Client: I have a nanobody design against a CdiI immunity protein domain-containing protein from Paenibacillus.

Target: MSEDNFVTFEHYMAMYSVNNNLPPSLERLVEHFELYRTMESNEIVHELIKQIVLFKNHEFTSELVEILEMYGNGISLEQFRVLIDPLINAISK

Starting design: QVQLVESGGGLVQAGGSLRLSCAASGRTAVLGTMGWFRQAPGKEREFVAAINRLGGSTYYADSVKGRFTISRDNAKNTVYLQMNSLKPEDTAVYYCAAGPSFSNPLTSPDEVNYWGQGTQVTVSS

A model of the two together, with the target as the first chain:
Amino acid sequence: MSEDNFVTFEHYMAMYSVNNNLPPSLERLVEHFELYRTMESNEIVHELIKQIVLFKNHEFTSELVEILEMYGNGISLEQFRVLIDPLINAISK
Amino acid sequence: QVQLVESGGGLVQAGGSLRLSCAASGRTAVLGTMGWFRQAPGKEREFVAAINRLGGSTYYADSVKGRFTISRDNAKNTVYLQMNSLKPEDTAVYYCAAGPSFSNPLTSPDEVNYWGQGTQVTVSS
Repeated sequence: MSEDNFVTFEHYMAMYSVNNNLPPSLERLVEHFELYRTMESNEIVHELIKQIVLFKNHEFTSELVEILEMYGNGISLEQFRVLIDPLINAISK
Repeated sequence: QVQLVESGGGLVQAGGSLRLSCAASGRTAVLGTMGWFRQAPGKEREFVAAINRLGGSTYYADSVKGRFTISRDNAKNTVYLQMNSLKPEDTAVYYCAAGPSFSNPLTSPDEVNYWGQGTQVTVSS
């Protein structure tokens, strides 16, 4: 599968892992999103949200696992999936 | 953690063409906009061209517009600079440059987080 489908989410997580040594939590992901939003254009922020939405309903599991193994600071897939819906709700407003 | 390696420099006659390549390796997920700066002897490093992470936006110094074309192959983590209609004034060391932002045009050396070692381009009359 094309890695370009998730390149913006991968960038967001890679930058998270540079700035944080703790696993993601809802609060840490939202705080990181607000920083990301100040550093990037609205077009890139919209693309990030689109890519996060693609992980809903257990879609694209292998792509998500690869990114979390590299940049998730030890979070499990199951732990991360619990955060997806509340994260989307928090960042889409 | 990131390395940028340039290639493709050399000696060429005025009016000729060269194609520079810059391959990125290591933790490339942190890289956004990439581009090229150049430095002639006795001068400061100056912006040449940049391309955003997604490839939709390109930026050029006025002195190279219409002659140089920047492109990007994200599958290879490689940026290219096609240099046509070369002039002696283009003689310089060309440096690959990268910053973390997907959106920032990367037009100032102060915005650059990663530099390559440089490749010499010499344009003779």

How does it sit, numbering each chain sequentially?

Consultant: All structures and binding outcomes here are computed, not measured. The nanobody lies against a mostly helical surface. In its CDR1 loop, Arg27 hydrogen-bonds to target Ser17, Ala29 rests against target Glu10 and Tyr71, and Val30 covers target Ala14 and Met15. In CDR3, Pro100 meets target His11 and Met15, while Phe102 lies against target His11, Glu40 and Ile44. The flanking Ser101 and Ser103 both hydrogen-bond to target Glu40.

Each round makes swaps in the parent sequence, meaning the best binder design so far.

Client: Is Val30→Ile/Phe102→Leu likely to gain or lose affinity?

Consultant: It is predicted to gain, and becomes the parent sequence. Ile30 covers target Ala14 and Met15 with one more carbon. Leu102 keeps the backbone hydrogen bond to target Glu40 and the packing against His11 and Ile44, but now leans on Thr8 rather than Glu40. Either swap could be improving the fit.

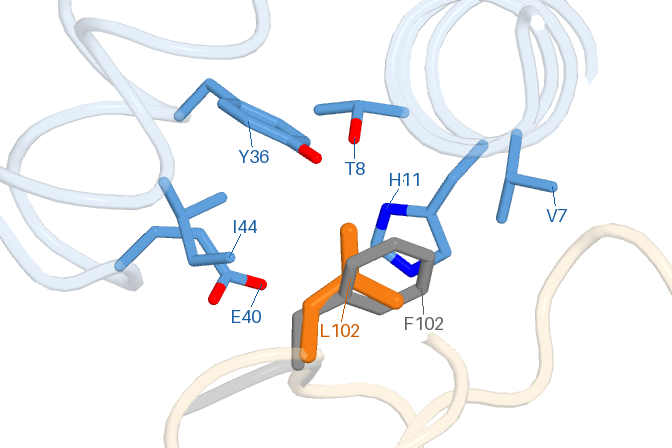
Phe102→Leu, old side chain gray and new orange, with target Thr8, His11, Glu40 and Ile44 in blue. Each close-up shows one of several predicted models, with close polar atoms joined by dashes; some don't hold up in repeat predictions, and the text doesn't count them.

Client: Can you help me understand how Leu102→Tyr affects recognition?

Consultant: Predicted recognition suffers badly. Tyr102 keeps leucine's contacts and adds a hydrogen bond to the target's Val7 backbone, but binder Arg53, in CDR2, loses its contact with target Val7 and its salt bridge to Glu10. Accommodating the longer side chain may disturb that neighbouring loop.

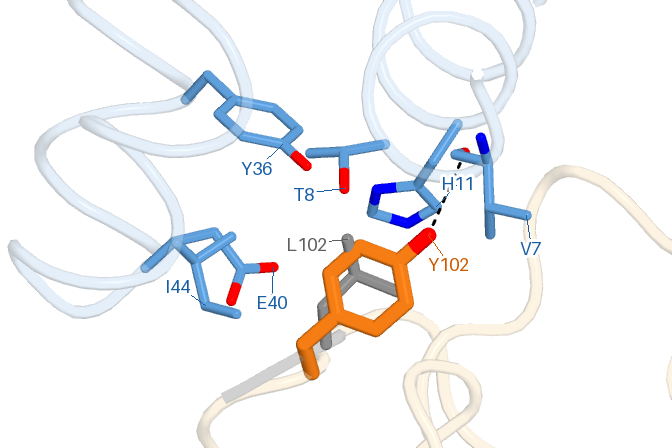
Leu102→Tyr among target Val7, Thr8, His11, Glu40 and Ile44.

Client: Rank Arg53→Trp/Leu102→Phe against the parent sequence: which binds more strongly?

Consultant: The parent, as modelled. Trp53 finds no lasting partner, giving up target Val7 and the Glu10 salt bridge, while Phe102 returns to its original contacts. Losing the charge pair plausibly hurts, though the reversion may contribute.

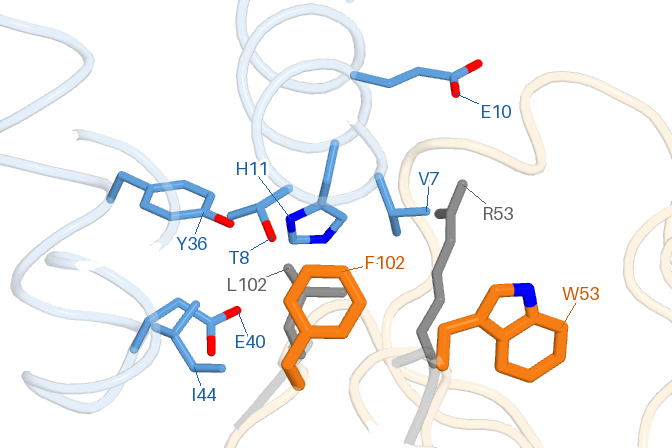
Arg53→Trp/Leu102→Phe with target Val7, Glu10, His11 and Ile44.

Client: Is binding better after Arg53→Leu/Leu102→Gln, or not?

Consultant: No, it is predicted to be much worse. The variant cannot be placed reliably, so its contacts are unknown. Chemically, it removes the charge facing target Glu10 and puts a polar amide where leucine meets target Ile44.

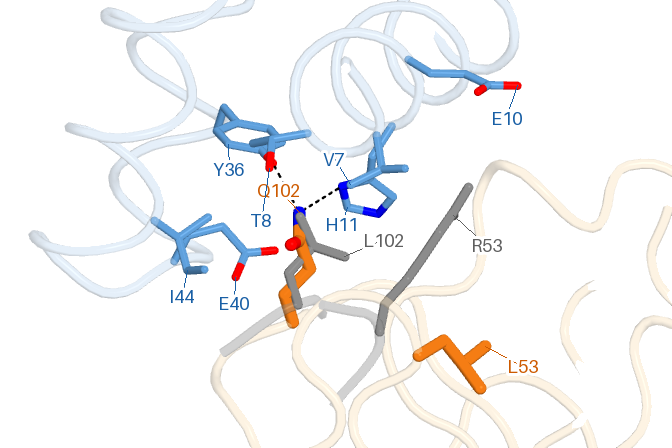
Arg53→Leu/Leu102→Gln near target Val7, Glu10, His11 and Ile44.

Client: Explain whether Ser103→Met gains or loses affinity.

Consultant: It loses a great deal of predicted affinity. Ser103 hydrogen-bonds to Glu40 and Ser41 in a target loop, through side chain and backbone. Methionine trades that whole network for contact with target Ile44, apparently a poor exchange. Binder Arg53 also loses its salt bridge.

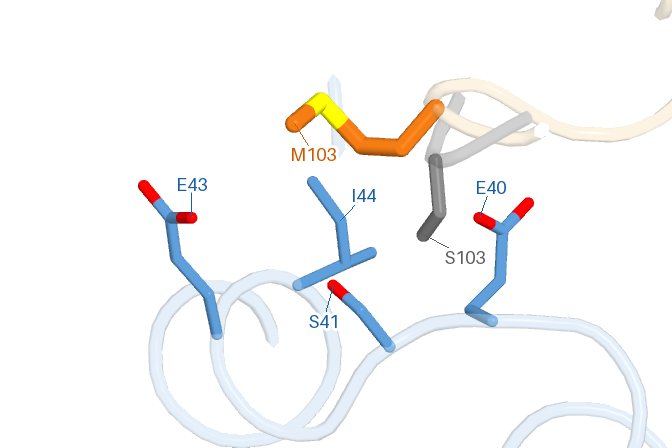
Ser103→Met beside target Glu40, Ser41, Glu43 and Ile44.

Client: Assess Leu102→Thr: a likely gain or loss?

Consultant: A large loss is expected. Thr102 retains target His11 and adds a hydrogen bond to Glu40, but no longer reaches Thr8 or Ile44. Binder Ser101 loses its own bond to that glutamate. An extra polar contact seems no substitute for leucine's packing.

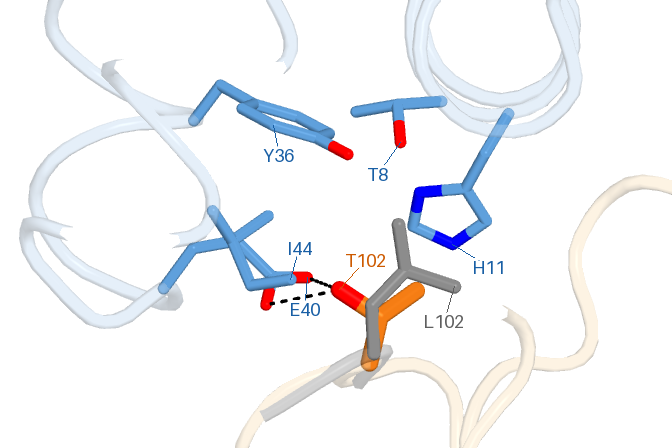
Leu102→Thr with target Thr8, His11, Glu40 and Ile44.

Client: I wonder what Ser103→Tyr does to recognition.

Consultant: It suffers greatly in the prediction. Tyr103 rests against target Ser41, but all of serine's hydrogen bonds disappear. Tyrosine has a hydroxyl too, but probably holds it too far from the backbone to serve the same partners.

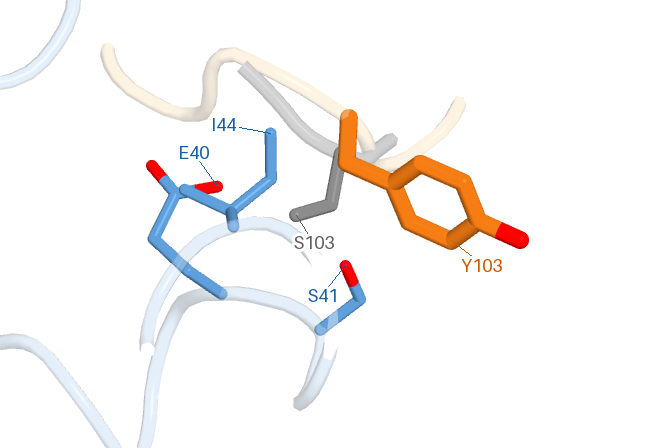
Ser103→Tyr next to target Glu40, Ser41 and Ile44.

Client: Which binds more strongly, Arg53→Ser/Ser103→Asn or the parent sequence?

Consultant: The parent, by a wide computed margin. No dependable arrangement emerges for the variant. Ser53 cannot form arginine's salt bridge, and Asn103 may not match serine's geometry at target Glu40 and Ser41; their effects cannot be separated.

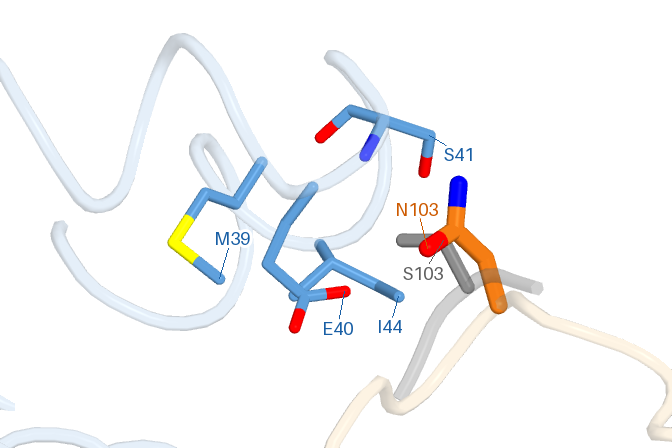
Ser103→Asn with target Met39, Glu40, Ser41 and Ile44.

Client: Is binding better after Leu54→Arg?

Consultant: Not better; predicted binding is about unchanged, so the parent sequence stays. This CDR2 position gives up target Val7 for contact with Ile44 and a salt bridge to Glu47. The gains and the loss seem to cancel.

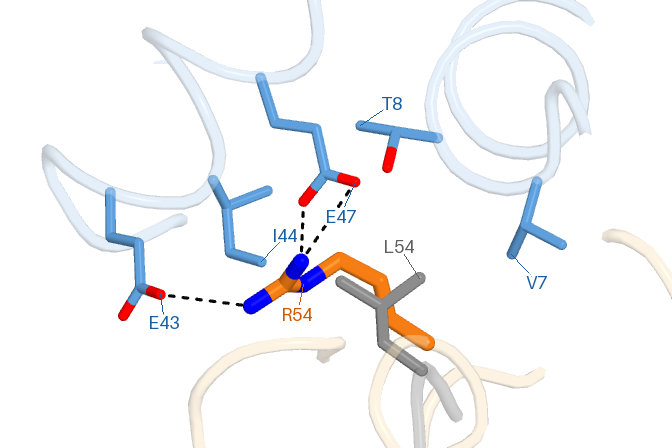
Leu54→Arg among target Val7, Ile44 and Glu47.

Client: Does Leu54→Tyr/Asn104→Ser gain or lose affinity, and why?

Consultant: It gains predicted affinity, and both swaps enter the parent sequence. Tyr54 keeps target Val7, reaches Ile44 and hydrogen-bonds to Thr8, using both ring and hydroxyl. Binder position 104 has no persistent contact before or after, so tyrosine is the likelier contributor, although it is not tested alone.

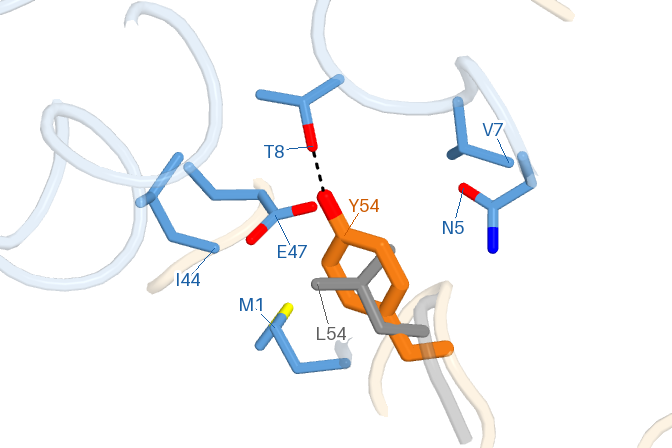
Leu54→Tyr with target Val7, Thr8, Ile44 and Glu47.

Client: Would Leu31→Phe/Arg53→Ile be likely to gain or lose affinity?

Consultant: It is predicted to lose heavily, with no trustworthy placement on the target. In the parent, Leu31 only grazes target His11, and Arg53 lies against target Val7. A bulkier ring might crowd CDR1, and isoleucine removes a positive charge near target Glu10, but both explanations are conjecture.

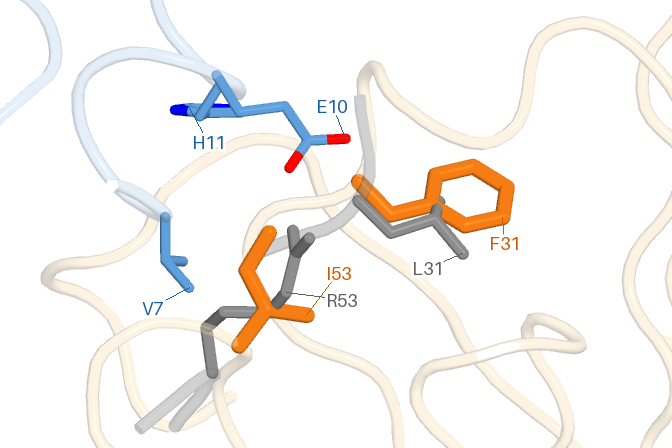
Leu31→Phe/Arg53→Ile near target Val7, Glu10 and His11.

Client: How does Tyr54→Ile/Ser103→Lys affect recognition?

Consultant: Modelled recognition suffers severely. Ile54 touches target Val7 and Thr8, but loses tyrosine's hydrogen bond and its reach to Ile44. Lys103 gains a salt bridge to target Glu43 and contact with Ile44 while abandoning Glu40 and Ser41. The new charge pair apparently cannot repay those losses.

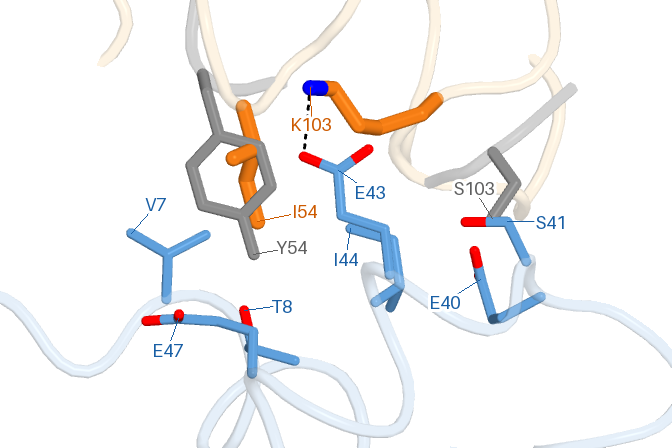
Tyr54→Ile/Ser103→Lys with target Val7, Thr8, Glu40, Ser41 and Glu43.

Client: How does Arg53→Lys/Leu102→Arg rank against the parent sequence?

Consultant: The parent is predicted to bind far more strongly, and the variant's position is too uncertain to read contacts. Lys53 preserves the charge, so I suspect Arg102, which brings a charged group into leucine's place against target Thr8, His11 and Ile44. Lysine's shorter reach could matter too.

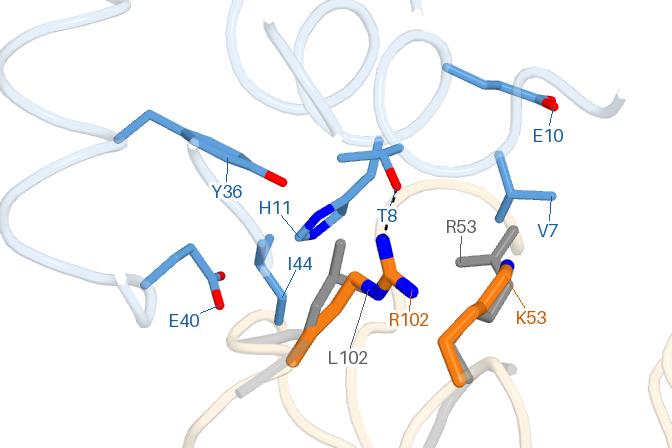
Arg53→Lys/Leu102→Arg among target Val7, Thr8, Glu10, His11 and Ile44.

Client: Does Ser103→Ala make binding better, or not?

Consultant: No, computed binding is far worse. Ala103 still nestles against target Glu40 and Ser41 and keeps its backbone bond to Glu40, but the other hydrogen bonds vanish. Since only a hydroxyl is removed, this is the cleanest sign that those bonds matter.

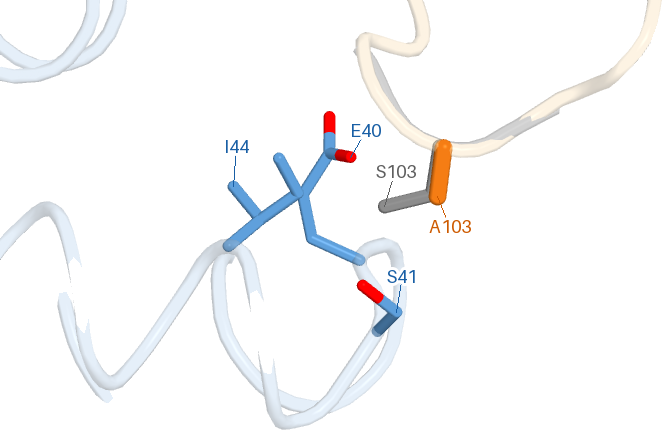
Ser103→Ala beside target Glu40, Ser41 and Ile44.

Client: Explain whether affinity rises or falls with Pro100→Met.

Consultant: Predicted affinity rises, and the swap joins the parent sequence. Met100 keeps the backbone hydrogen bond to target His11 and packs against Met15, a contact proline makes in the starting design but lacks by this round. A longer, flexible hydrophobic side chain probably reaches it more easily.

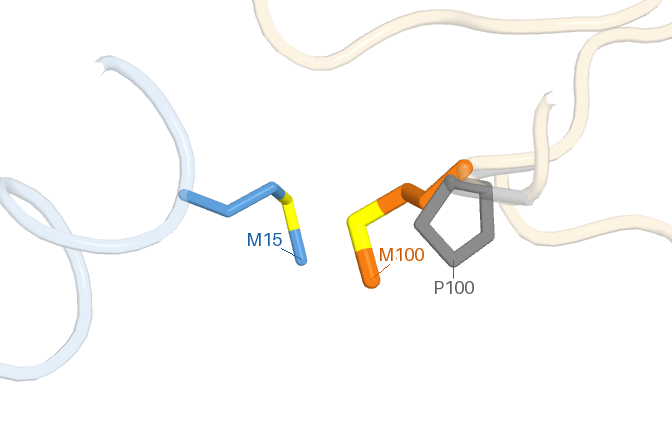
Pro100→Met alongside target Met15.

Client: What is your assessment of Leu31→Ala/Ser103→Lys, gain or loss?

Consultant: A steep predicted loss, with no convincing bound structure. Ala31 shortens a side chain that only brushes target His11, while Lys103 removes the hydroxyl serving target Glu40 and Ser41. Earlier rounds suggest the latter could be enough.

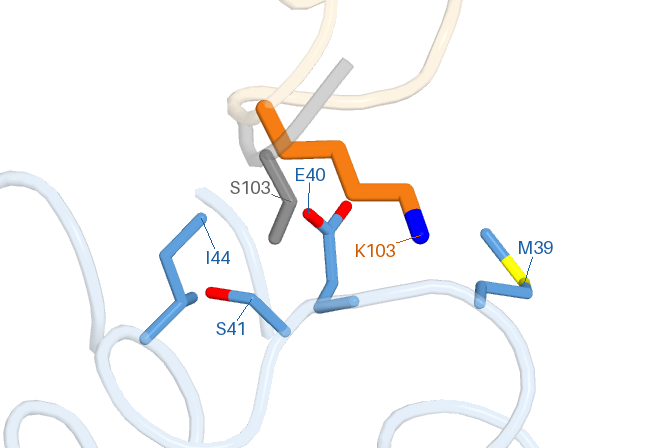
Ser103→Lys near target Met39, Glu40, Ser41 and Ile44.

Client: Help me understand recognition after Ile30→Trp/Ser101→Asn.

Consultant: It is expected to suffer sharply. Trp30 keeps target Ala14 but shifts toward Val18 and Tyr71, losing Met15 and a backbone bond to His11. Asn101 bonds to the target's Met39 backbone instead of Glu40, and binder Arg27 loses its bond to target Ser17. Either larger side chain may be displacing its loop.

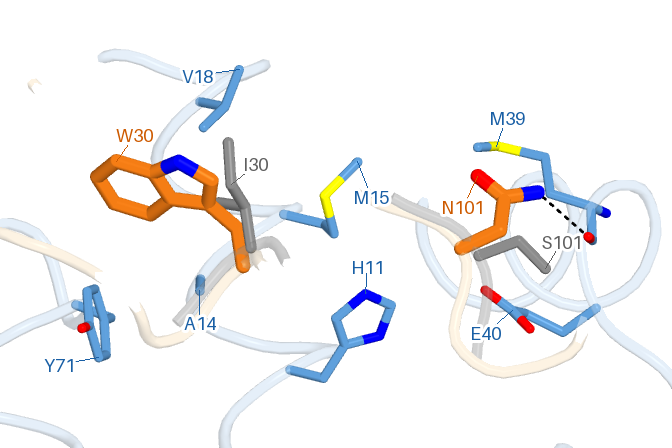
Ile30→Trp/Ser101→Asn with target Ala14, Met15, Val18, Met39, Glu40 and Tyr71.

Client: Which is stronger, Ser101→Asp or the parent sequence?

Consultant: The parent, by far, in the prediction. The variant has no reliable docked position. Serine donates a hydrogen bond to target Glu40, whereas aspartate would set one negative charge beside another, so repulsion is a reasonable inference.

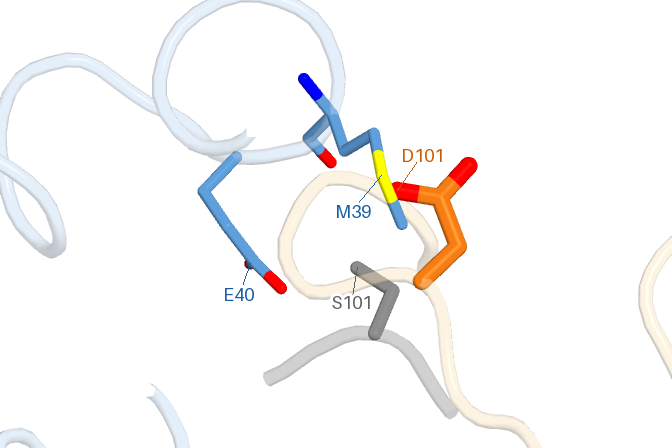
Ser101→Asp, laid onto the parent's pose, beside target Met39 and Glu40.

Client: Is binding better with Tyr54→Trp/Leu102→Asn?

Consultant: No, it is modelled as much worse. Trp54 spreads over target Val7, Thr8, His11 and Ile44 but lacks the hydrogen bond to Thr8. Asn102 keeps only the backbone bond to target Glu40. Losing leucine's packing probably hurts, as with threonine, though both swaps may contribute.

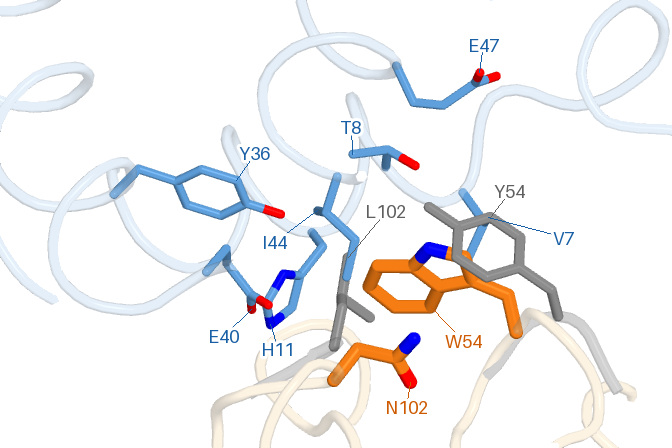
Tyr54→Trp/Leu102→Asn among target Val7, Thr8, His11, Glu40 and Ile44.

Client: Which design comes out best overall?

Consultant: The one carrying Val30→Ile/Leu54→Tyr/Pro100→Met/Phe102→Leu/Asn104→Ser. It is predicted to bind far better than the start, with a confidently modelled interface.

Its sequence: QVQLVESGGGLVQAGGSLRLSCAASGRTAILGTMGWFRQAPGKEREFVAAINRYGGSTYYADSVKGRFTISRDNAKNTVYLQMNSLKPEDTAVYYCAAGMSLSSPLTSPDEVNYWGQGTQVTVSS

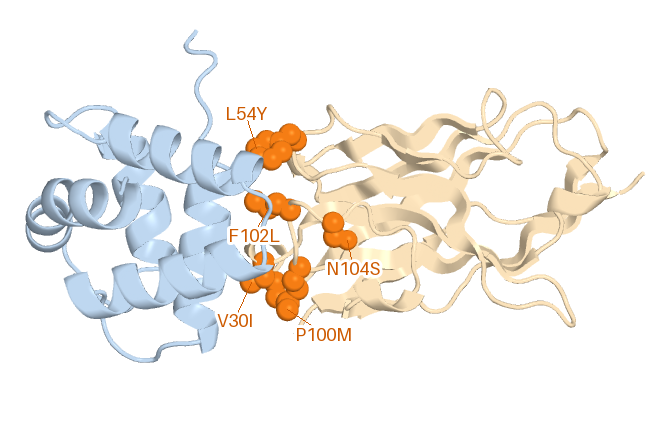
The whole final complex, target pale blue and binder pale orange, with side chains that differ from the start as orange spheres.

Client: So what does this target want from a binder?

Consultant: The predictions favor a CDR3 with two small hydrogen-bonding residues around a medium-sized hydrophobic one: Ser101 and Ser103 hold the target's Glu40–Ser41 loop, while Leu102 fits against target Thr8, His11 and Ile44. Around that core, they favor hydrophobic Ile30 and Met100 at target Met15, Arg53 near target Val7 and Glu10, and Tyr54 spanning target Val7, Thr8 and Ile44. Binder position 54 has some latitude, since arginine does about as well there as leucine.

They argue against polar or charged replacements for binder Leu102, an acid facing target Glu40, and trimming or enlarging binder Ser103. Every variant replacing binder Arg53 also fares worse, though always alongside another swap. On this surface, new contacts look most useful when the existing hydrogen bonds and packing survive.